Side-chain preferences of a minibinder for a Streptomyces helicase-associated domain

A leucine on a helix near the target's N terminus anchors the starting interface, with two of the binder's helices closing around it. The target is a helicase-associated domain-containing protein from Streptomyces, and the binder is a 91-residue minibinder. All structures and effects on binding described here are computed, not measured.

Target sequence: MKGSGPFLRGLAALQQYAQREGHVRVPRQWTEHLPTASTGAAGAAEGGGDVSAVRLGVWLSNTRQRRENLTGEQRQALAALGVDWAA

Starting binder sequence: MKKKKKKKEEEEEEEDGEIDAEDLLRFIVEVAKKAKKKYGRSPESRKKAQKLFNKIVRSILSIFLNHNDNGNDGKISKKDIKRKILRHLDS

Here is the predicted structure of the unmutated complex.
């Protein structure tokens, strides 16, 4: 198991994209920006100008390539957001 | 003396326990199952189910990400989650 926290971060970015765009056809090079509660962790060098960035297109592509390694719960969550290959 | 008091304290701590990332994923899946049950009836029911699903999942993931980014090991108080979900549903 690759840790549920990073998966949930990717899932949150996907949910945000899907709700905004109405679909889950994320361009491979797409970066989705999530709101952050703290700039100290993410902006230690910069002072917190940027939000938490997720390379959602890459994340989704990598997740699809590794879909045989996903748990049933991970697959069901992705399918609920409209990811057809997770169903 | 301490044996019995220790047991009661454990029960209280479990009631005020925290939810980790695995628990949140499981809860999201349960919400999706309920939405799927409503999803297949009609286009109107499907839209309502998706809207409710998105609202709940968005609230849960936002709480988790905010808590995790603060360096709290990705654990969230059940009390905080209930309060924020109820507040979100009130709006």
């Amino acid at each position: 198991m690759k840790g549920s926290g990073p998966f949930l971060r990717g899932l949150a970015a996907l949910q945000q994209y899907a709700q905004r765009e109405g679909h889950v056809r994320v361009p491979r090079q797409w970066t989705e920006h999530l709101p952050t509660a703290s700039t100290g962790a993410a902006g230690a060098a910069e002072g917190g100008g940027d939000v938490s960035a997720v390379r959602l297109g890459v994340w989704l592509s990598n997740t699809r390539q590794r879909r045989e390694n996903l748990t049933g719960e991970q697959r069901q969550a992705l399918a609920a957001l409209g990811v057809d290959w997770a169903a | 003396m301490k044996k019995k008091k220790k047991k009661k304290e454990e029960e209280e701590e479990e009631e005020d326990g925290e939810i980790d990332a695995e628990d949140l994923l499981r809860f999201i899946v349960e919400v999706a199952k309920k939405a799927k049950k409503k999803y297949g009836r009609s286009p109107e029911s499907r839209k309502k189910a998706q809207k409710l699903f998105n609202k709940i999942v968005r609230s849960i993931l936002s709480i988790f990400l905010n808590h995790n980014d603060n360096g709290n090991d990705g654990k969230i108080s059940k009390k905080d989650i209930k309060r924020k979900i109820l507040r979100h549903l009130d709006s």

That leucine is the target's Leu8, contacted by Ala21, Leu24 and Leu25 of the binder's first helix and Leu61 and Phe64 of its second. Another target helix, including Glu73 through Leu81, meets the binder's Leu25, Arg26, Val29 and Phe53. Each trial mutates the running best, initially the starting design, and is compared with it.

The first trial, Phe53→Trp with Leu65→Phe, is predicted to weaken binding. The binder's Phe53 rests on the target's Ala80 and Leu81, while its Leu65 only grazes the site. Both side chains grow, so crowding is possible, but the variant yields no reliable complex to inspect.

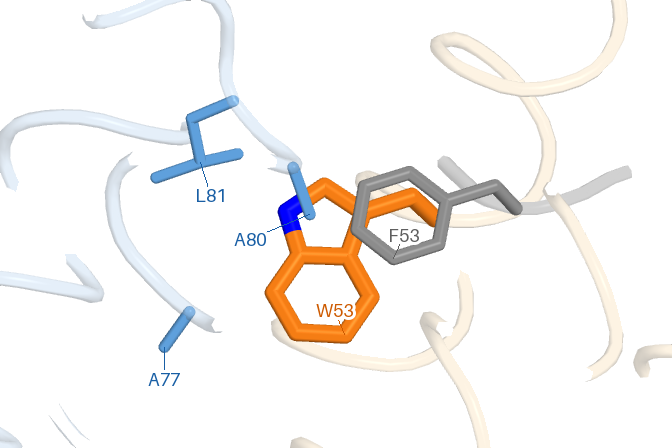
Phe53→Trp beside the target's Ala77, Ala80 and Leu81, with the old side chain gray, the new one orange and target residues blue. The close-ups each come from a single predicted structure, whose polar contacts are dashed; the text goes by what most predictions agree on, which may be fewer bonds.

With Ala21→Trp and Phe53→Arg, the design is predicted to bind far worse. Again the model cannot place the binder with confidence. An indole may not fit where alanine meets the target's Ser4 and Leu8, and arginine brings charge to a nonpolar patch.

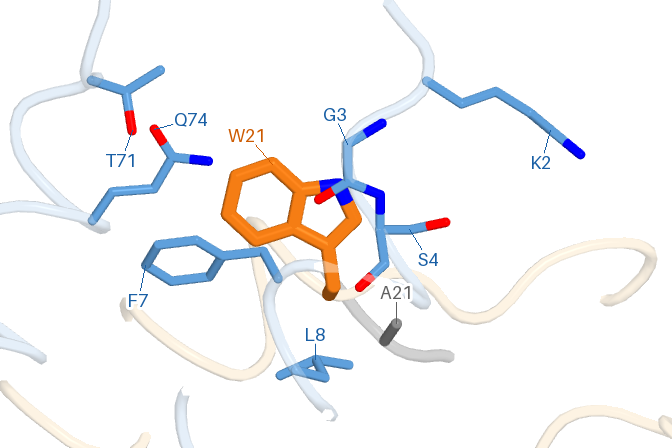
Ala21→Trp near the target's Ser4, Phe7 and Leu8.

Glu22→Tyr with Asp69→Asn is expected to hurt. Both original residues are peripheral, near the target's N terminus and its Thr36 loop respectively. The mutations remove negative charge, but with the docking uncertain, contacts offer no explanation.

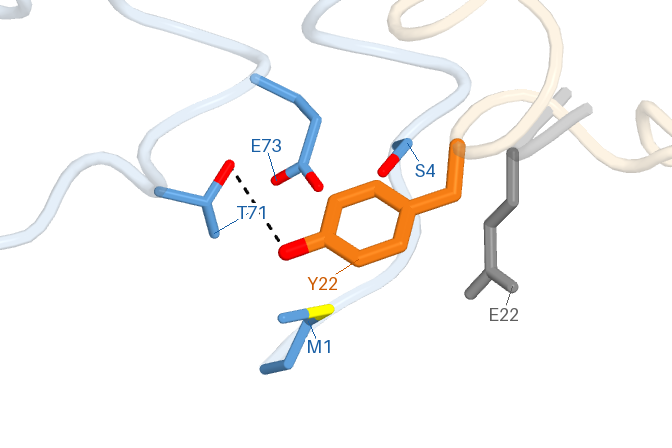
Glu22→Tyr near the target's Met1, Ser4 and Glu73.

Asp69→Leu with Asn70→Ser leaves predicted binding about the same. The leucine settles against the target's Thr36 and Ala37, while binder position 70 makes no lasting contact in either form. Nonpolar contact with this loop seems worth little.

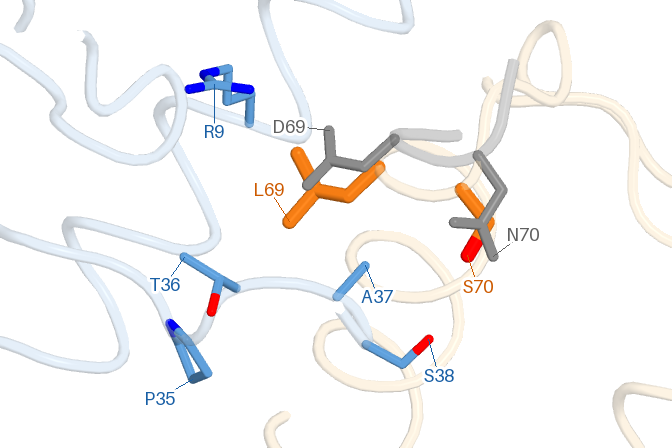
Asp69→Leu and Asn70→Ser by the target's Arg9, Thr36, Ala37 and Ser38.

Val29→Ala with Val57→Leu is predicted to strengthen binding and becomes the running best. The alanine keeps contact with the target's Glu73 but releases Gln76. Where Val57 merely brushes the target's Gln15, the longer leucine packs against Leu11, Gln15 and Leu81, and the binder's Asn54 gains a hydrogen bond to that glutamine. Trimming one helix while extending the other may seat the binder more snugly.

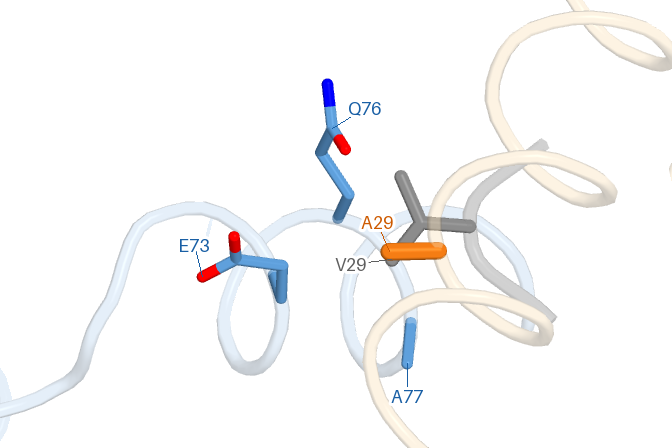
Val29→Ala facing the target's Glu73, Gln76 and Ala77.

Leu24→Gln with Asn66→His makes no appreciable difference to predicted binding. Glutamine still covers the target's Leu8, and histidine leans on its Ala37. Contacts gained and lost elsewhere may cancel, and the running best stands.

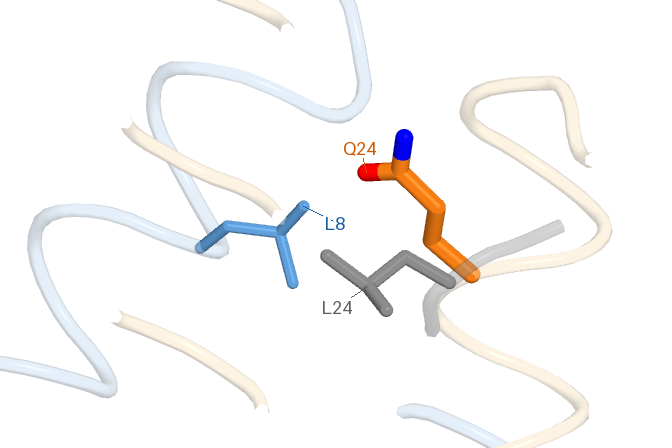
Leu24→Gln beside the target's Leu8.

Leu25→Met with Lys84→Ile is expected to help, and both are carried forward. Methionine retains the target's Phe7, Glu73 and Gln74 but gives up Leu8, while the binder's Phe53 now reaches the target's Ala77. A flexible, unbranched chain may fit better here. Position 84, on the binder's third helix, stays off the interface, though an indirect contribution remains possible.

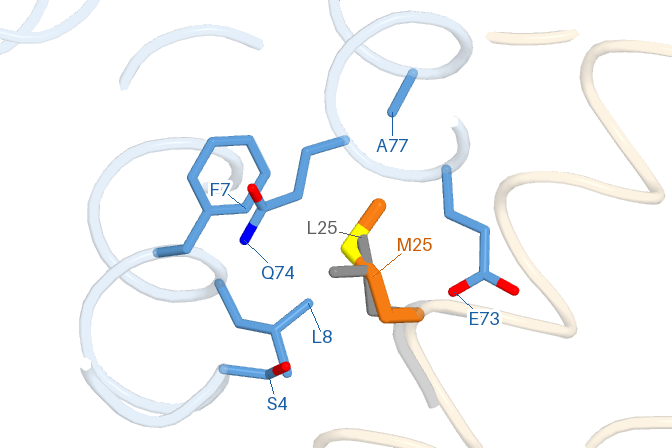
Leu25→Met among the target's Phe7, Leu8, Glu73 and Gln74.

Glu22→Leu with Lys47→Ser is predicted to weaken binding sharply. Neither position has much target contact before or after, so the size of the effect is largely unexplained. The binder's Asn54 does lose its hydrogen bond to the backbone of the target's Gln15, and its contact with Leu81.

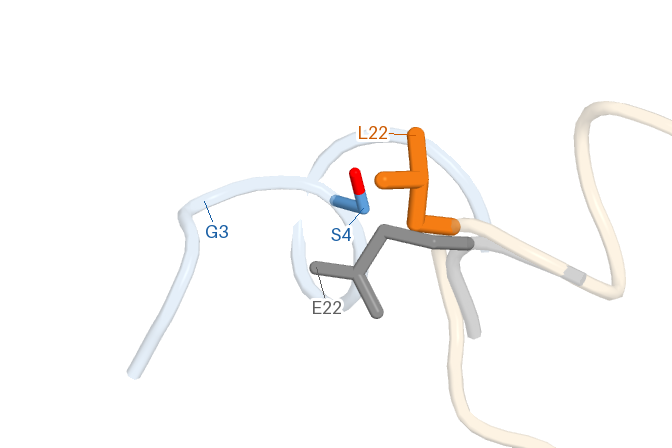
Glu22→Leu near the target's Gly3 and Ser4.

A design carrying Ala21→Gly and Phe53→His is predicted to bind much worse. No dependable complex emerges. Glycine removes the methyl group resting on the target's Ser4 and may loosen the binder's helix, while histidine offers a smaller, more polar ring to the target's Ala77, Ala80 and Leu81.

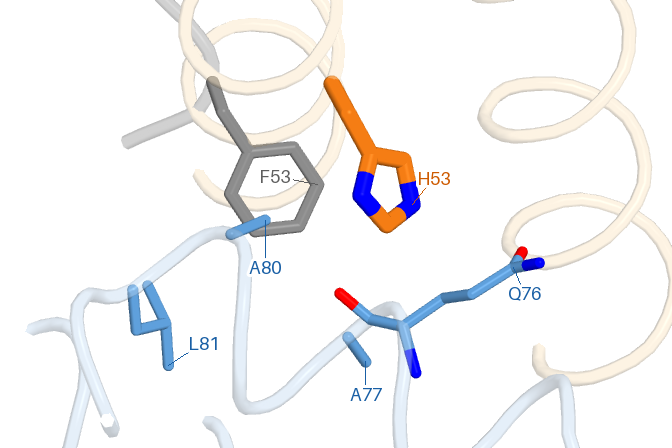
Phe53→His beside the target's Ala77, Ala80 and Leu81.

Met25→Asn with Asn66→Met is expected to hurt badly. The binder's position becomes uncertain. Since its Asn66 has no stable target contact to lose, the likelier cause is a short, polar asparagine replacing methionine against the target's Phe7.

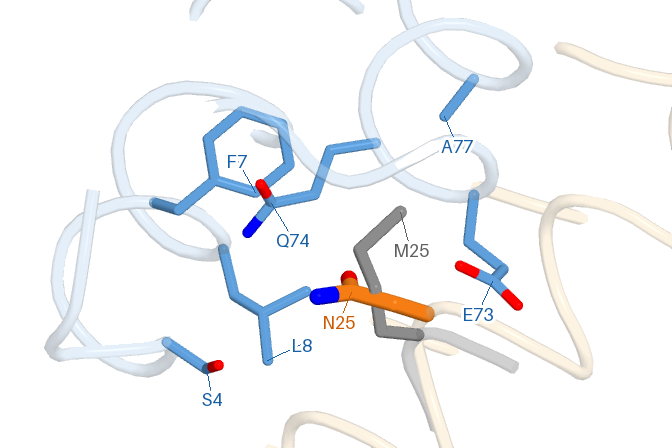
Met25→Asn among the target's Phe7, Glu73 and Gln74.

Glu22→Lys with Ala32→Leu is predicted to weaken binding greatly. This variant also fails to dock convincingly. One mutation reverses a charge near the target's N terminus, and the other adds bulk where alanine skims the target's Gln76 and Ala80. Either could be responsible.

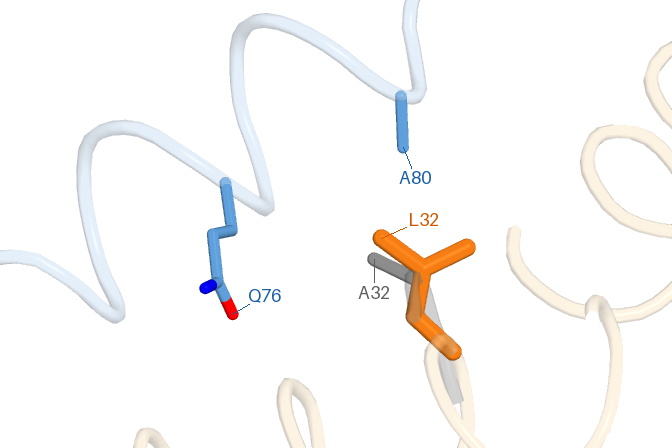
Ala32→Leu opposite the target's Gln76 and Ala80.

With Asn54→Ile and Asp69→Glu, the design is predicted to bind better and becomes the running best. Isoleucine gives up asparagine's hydrogen bonds to the target's Gln15 and lies against Ala18, Gln19 and Leu81, suggesting that nonpolar packing can repay their loss. The longer glutamate reaches the target's Ala37, and the binder's Gln50 gains a hydrogen bond to the backbone of the target's Leu81.

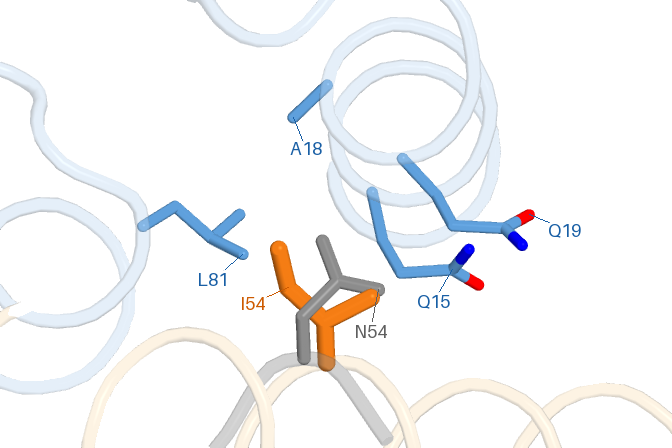
Asn54→Ile among the target's Gln15, Ala18, Gln19 and Leu81.

Leu24→Tyr with Asn66→Trp is expected to hurt. The rings meet the same target residues as their predecessors, Leu8 and Ala37, while the binder's Arg26 loses contact with the target's Glu73. The extra bulk finds no new partners and may shift the binder's first helix.

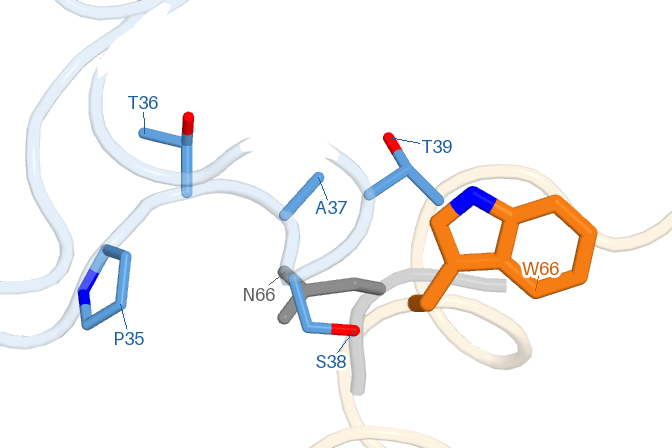
Asn66→Trp by the target's Thr36, Ala37 and Ser38.

Ala32→Leu with Arg58→Glu is predicted to weaken binding substantially. The leucine now presses on the target's Gln76 and Ala80, and glutamate contacts its Gln15 as arginine does. However, the binder's Arg26, Ile28 and Lys33 all lose contacts, as if the leucine props the first helix away. That would fit its earlier appearance, though neither trial isolates it.

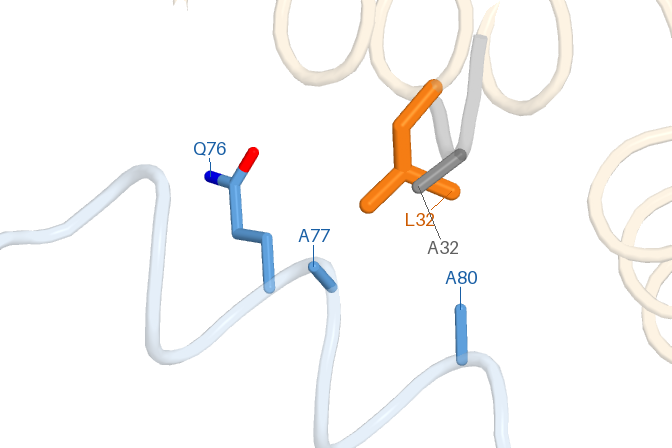
Ala32→Leu against the target's Gln76, Ala77 and Ala80.

Predicted binding is essentially unchanged by Gln50→Met with Glu69→Tyr, and neither is kept. Methionine stays on the target's Leu81 without glutamine's backbone hydrogen bond, and tyrosine leaves the target's Ala37 to brush Ser38 and Val51. That hydrogen bond appears dispensable in this combination.

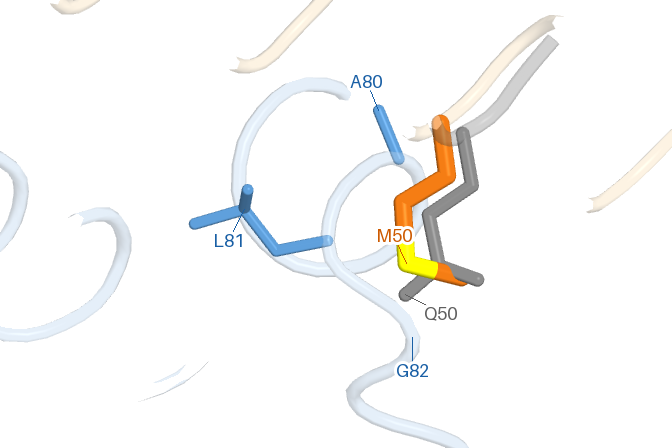
Gln50→Met near the target's Ala80, Leu81 and Gly82.

Ile54→Tyr with Glu69→Asp is predicted to bind far worse. Tyrosine keeps isoleucine's partners and adds a hydrogen bond to the backbone of the target's Leu81, but the binder's Gln50, Phe53 and Lys33 each lose packing. The ring may displace its neighbors. The shorter aspartate also loses touch with the target's Ala37.

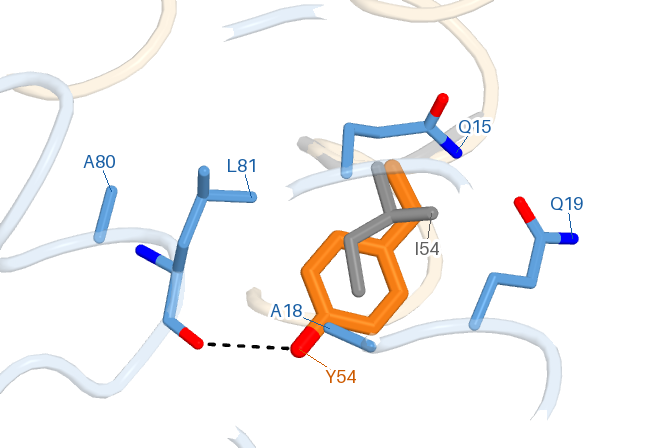
Ile54→Tyr among the target's Ala18, Gln19 and Leu81.

Gln50→Arg with Phe53→Tyr is predicted to strengthen binding, giving a new running best. Tyrosine preserves the ring's packing on the target's Ala77, Ala80 and Leu81 and adds a hydrogen bond to the backbone of Ala77. Arginine still rests on the target's Leu81 but bonds to the backbone of Ala80 instead. Both plausibly suit the end of this target helix, where carbonyl groups become accessible.

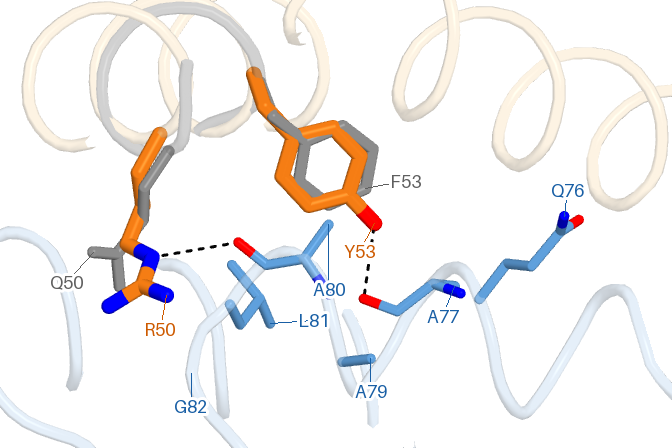
Phe53→Tyr and Gln50→Arg beside the target's Ala77, Ala80 and Leu81.

Lys33→Val with Leu61→Glu is expected to hurt severely. Binder position 33 only grazes the target's Gln76 either way. Leu61, however, covers the target's Leu8, Leu11 and Ala12, and glutamate keeps only Ala12 while hydrogen bonding to Gln15. Placing a charge on this hydrophobic patch probably accounts for the loss.

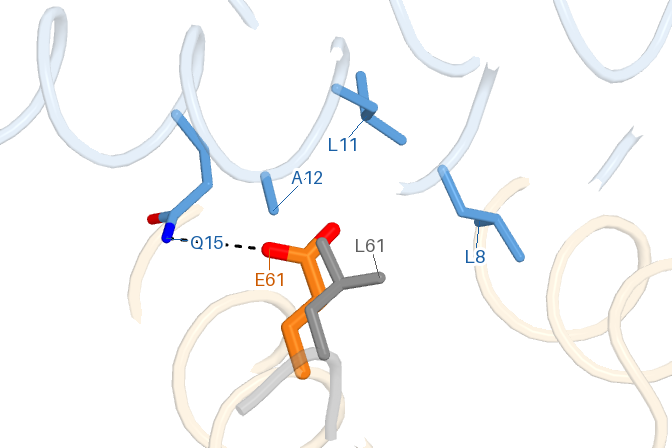
Leu61→Glu facing the target's Leu8, Leu11, Ala12 and Gln15.

Lys33→Arg with Arg58→Gly is predicted to weaken binding. The new arginine hydrogen bonds to the target's Gln76, and the old one makes only glancing contact with its Gln15 and Gln19. The contacts therefore do not explain the result, although glycine may destabilize the binder's second helix.

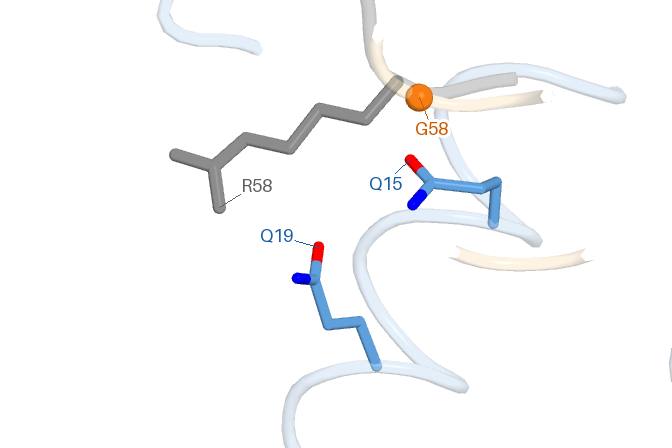
Arg58→Gly near the target's Gln15 and Gln19.

The best design overall carries Leu25→Met, Val29→Ala, Gln50→Arg, Phe53→Tyr, Asn54→Ile, Val57→Leu, Asp69→Glu and Lys84→Ile. It is predicted to bind far better than the starting design, with a confidently modelled interface.

Final binder sequence: MKKKKKKKEEEEEEEDGEIDAEDLMRFIAEVAKKAKKKYGRSPESRKKARKLYIKILRSILSIFLNHNENGNDGKISKKDIKRIILRHLDS

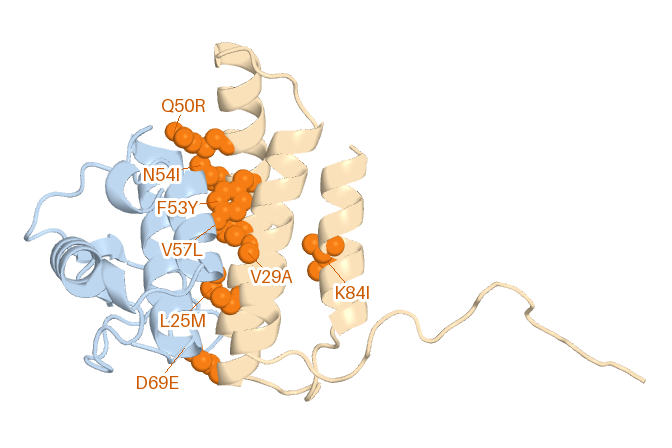
The final complex, with the target pale blue, the binder pale orange and side chains that differ from the start as orange spheres.

The predictions favor a binder that covers the target's Phe7, Leu8, Leu11 and Leu81 with moderately sized nonpolar side chains: methionine at 25, isoleucine at 54, and leucine at 57 and 61. Alanines suit binder positions 21, 29 and 32, where space seems limited. Tyrosine at 53 and arginine at 50 combine packing with hydrogen bonds to the backbone of the target's Ala77 and Ala80. At the more tolerant rim, the binder's Glu69 forms a salt bridge with the target's Arg9 in the final model.

The predictions disfavor charge at binder position 61, a short polar residue at 25, extra bulk at 21, 32 or 54, and tryptophan, histidine or arginine at 53. Designs that introduce helical glycines or replace the binder's Glu22 or Arg58 also fare worse. Because every mutation comes with a partner, these preferences are inferences, but together they suggest that this target rewards close fit more than added hydrogen bonds alone.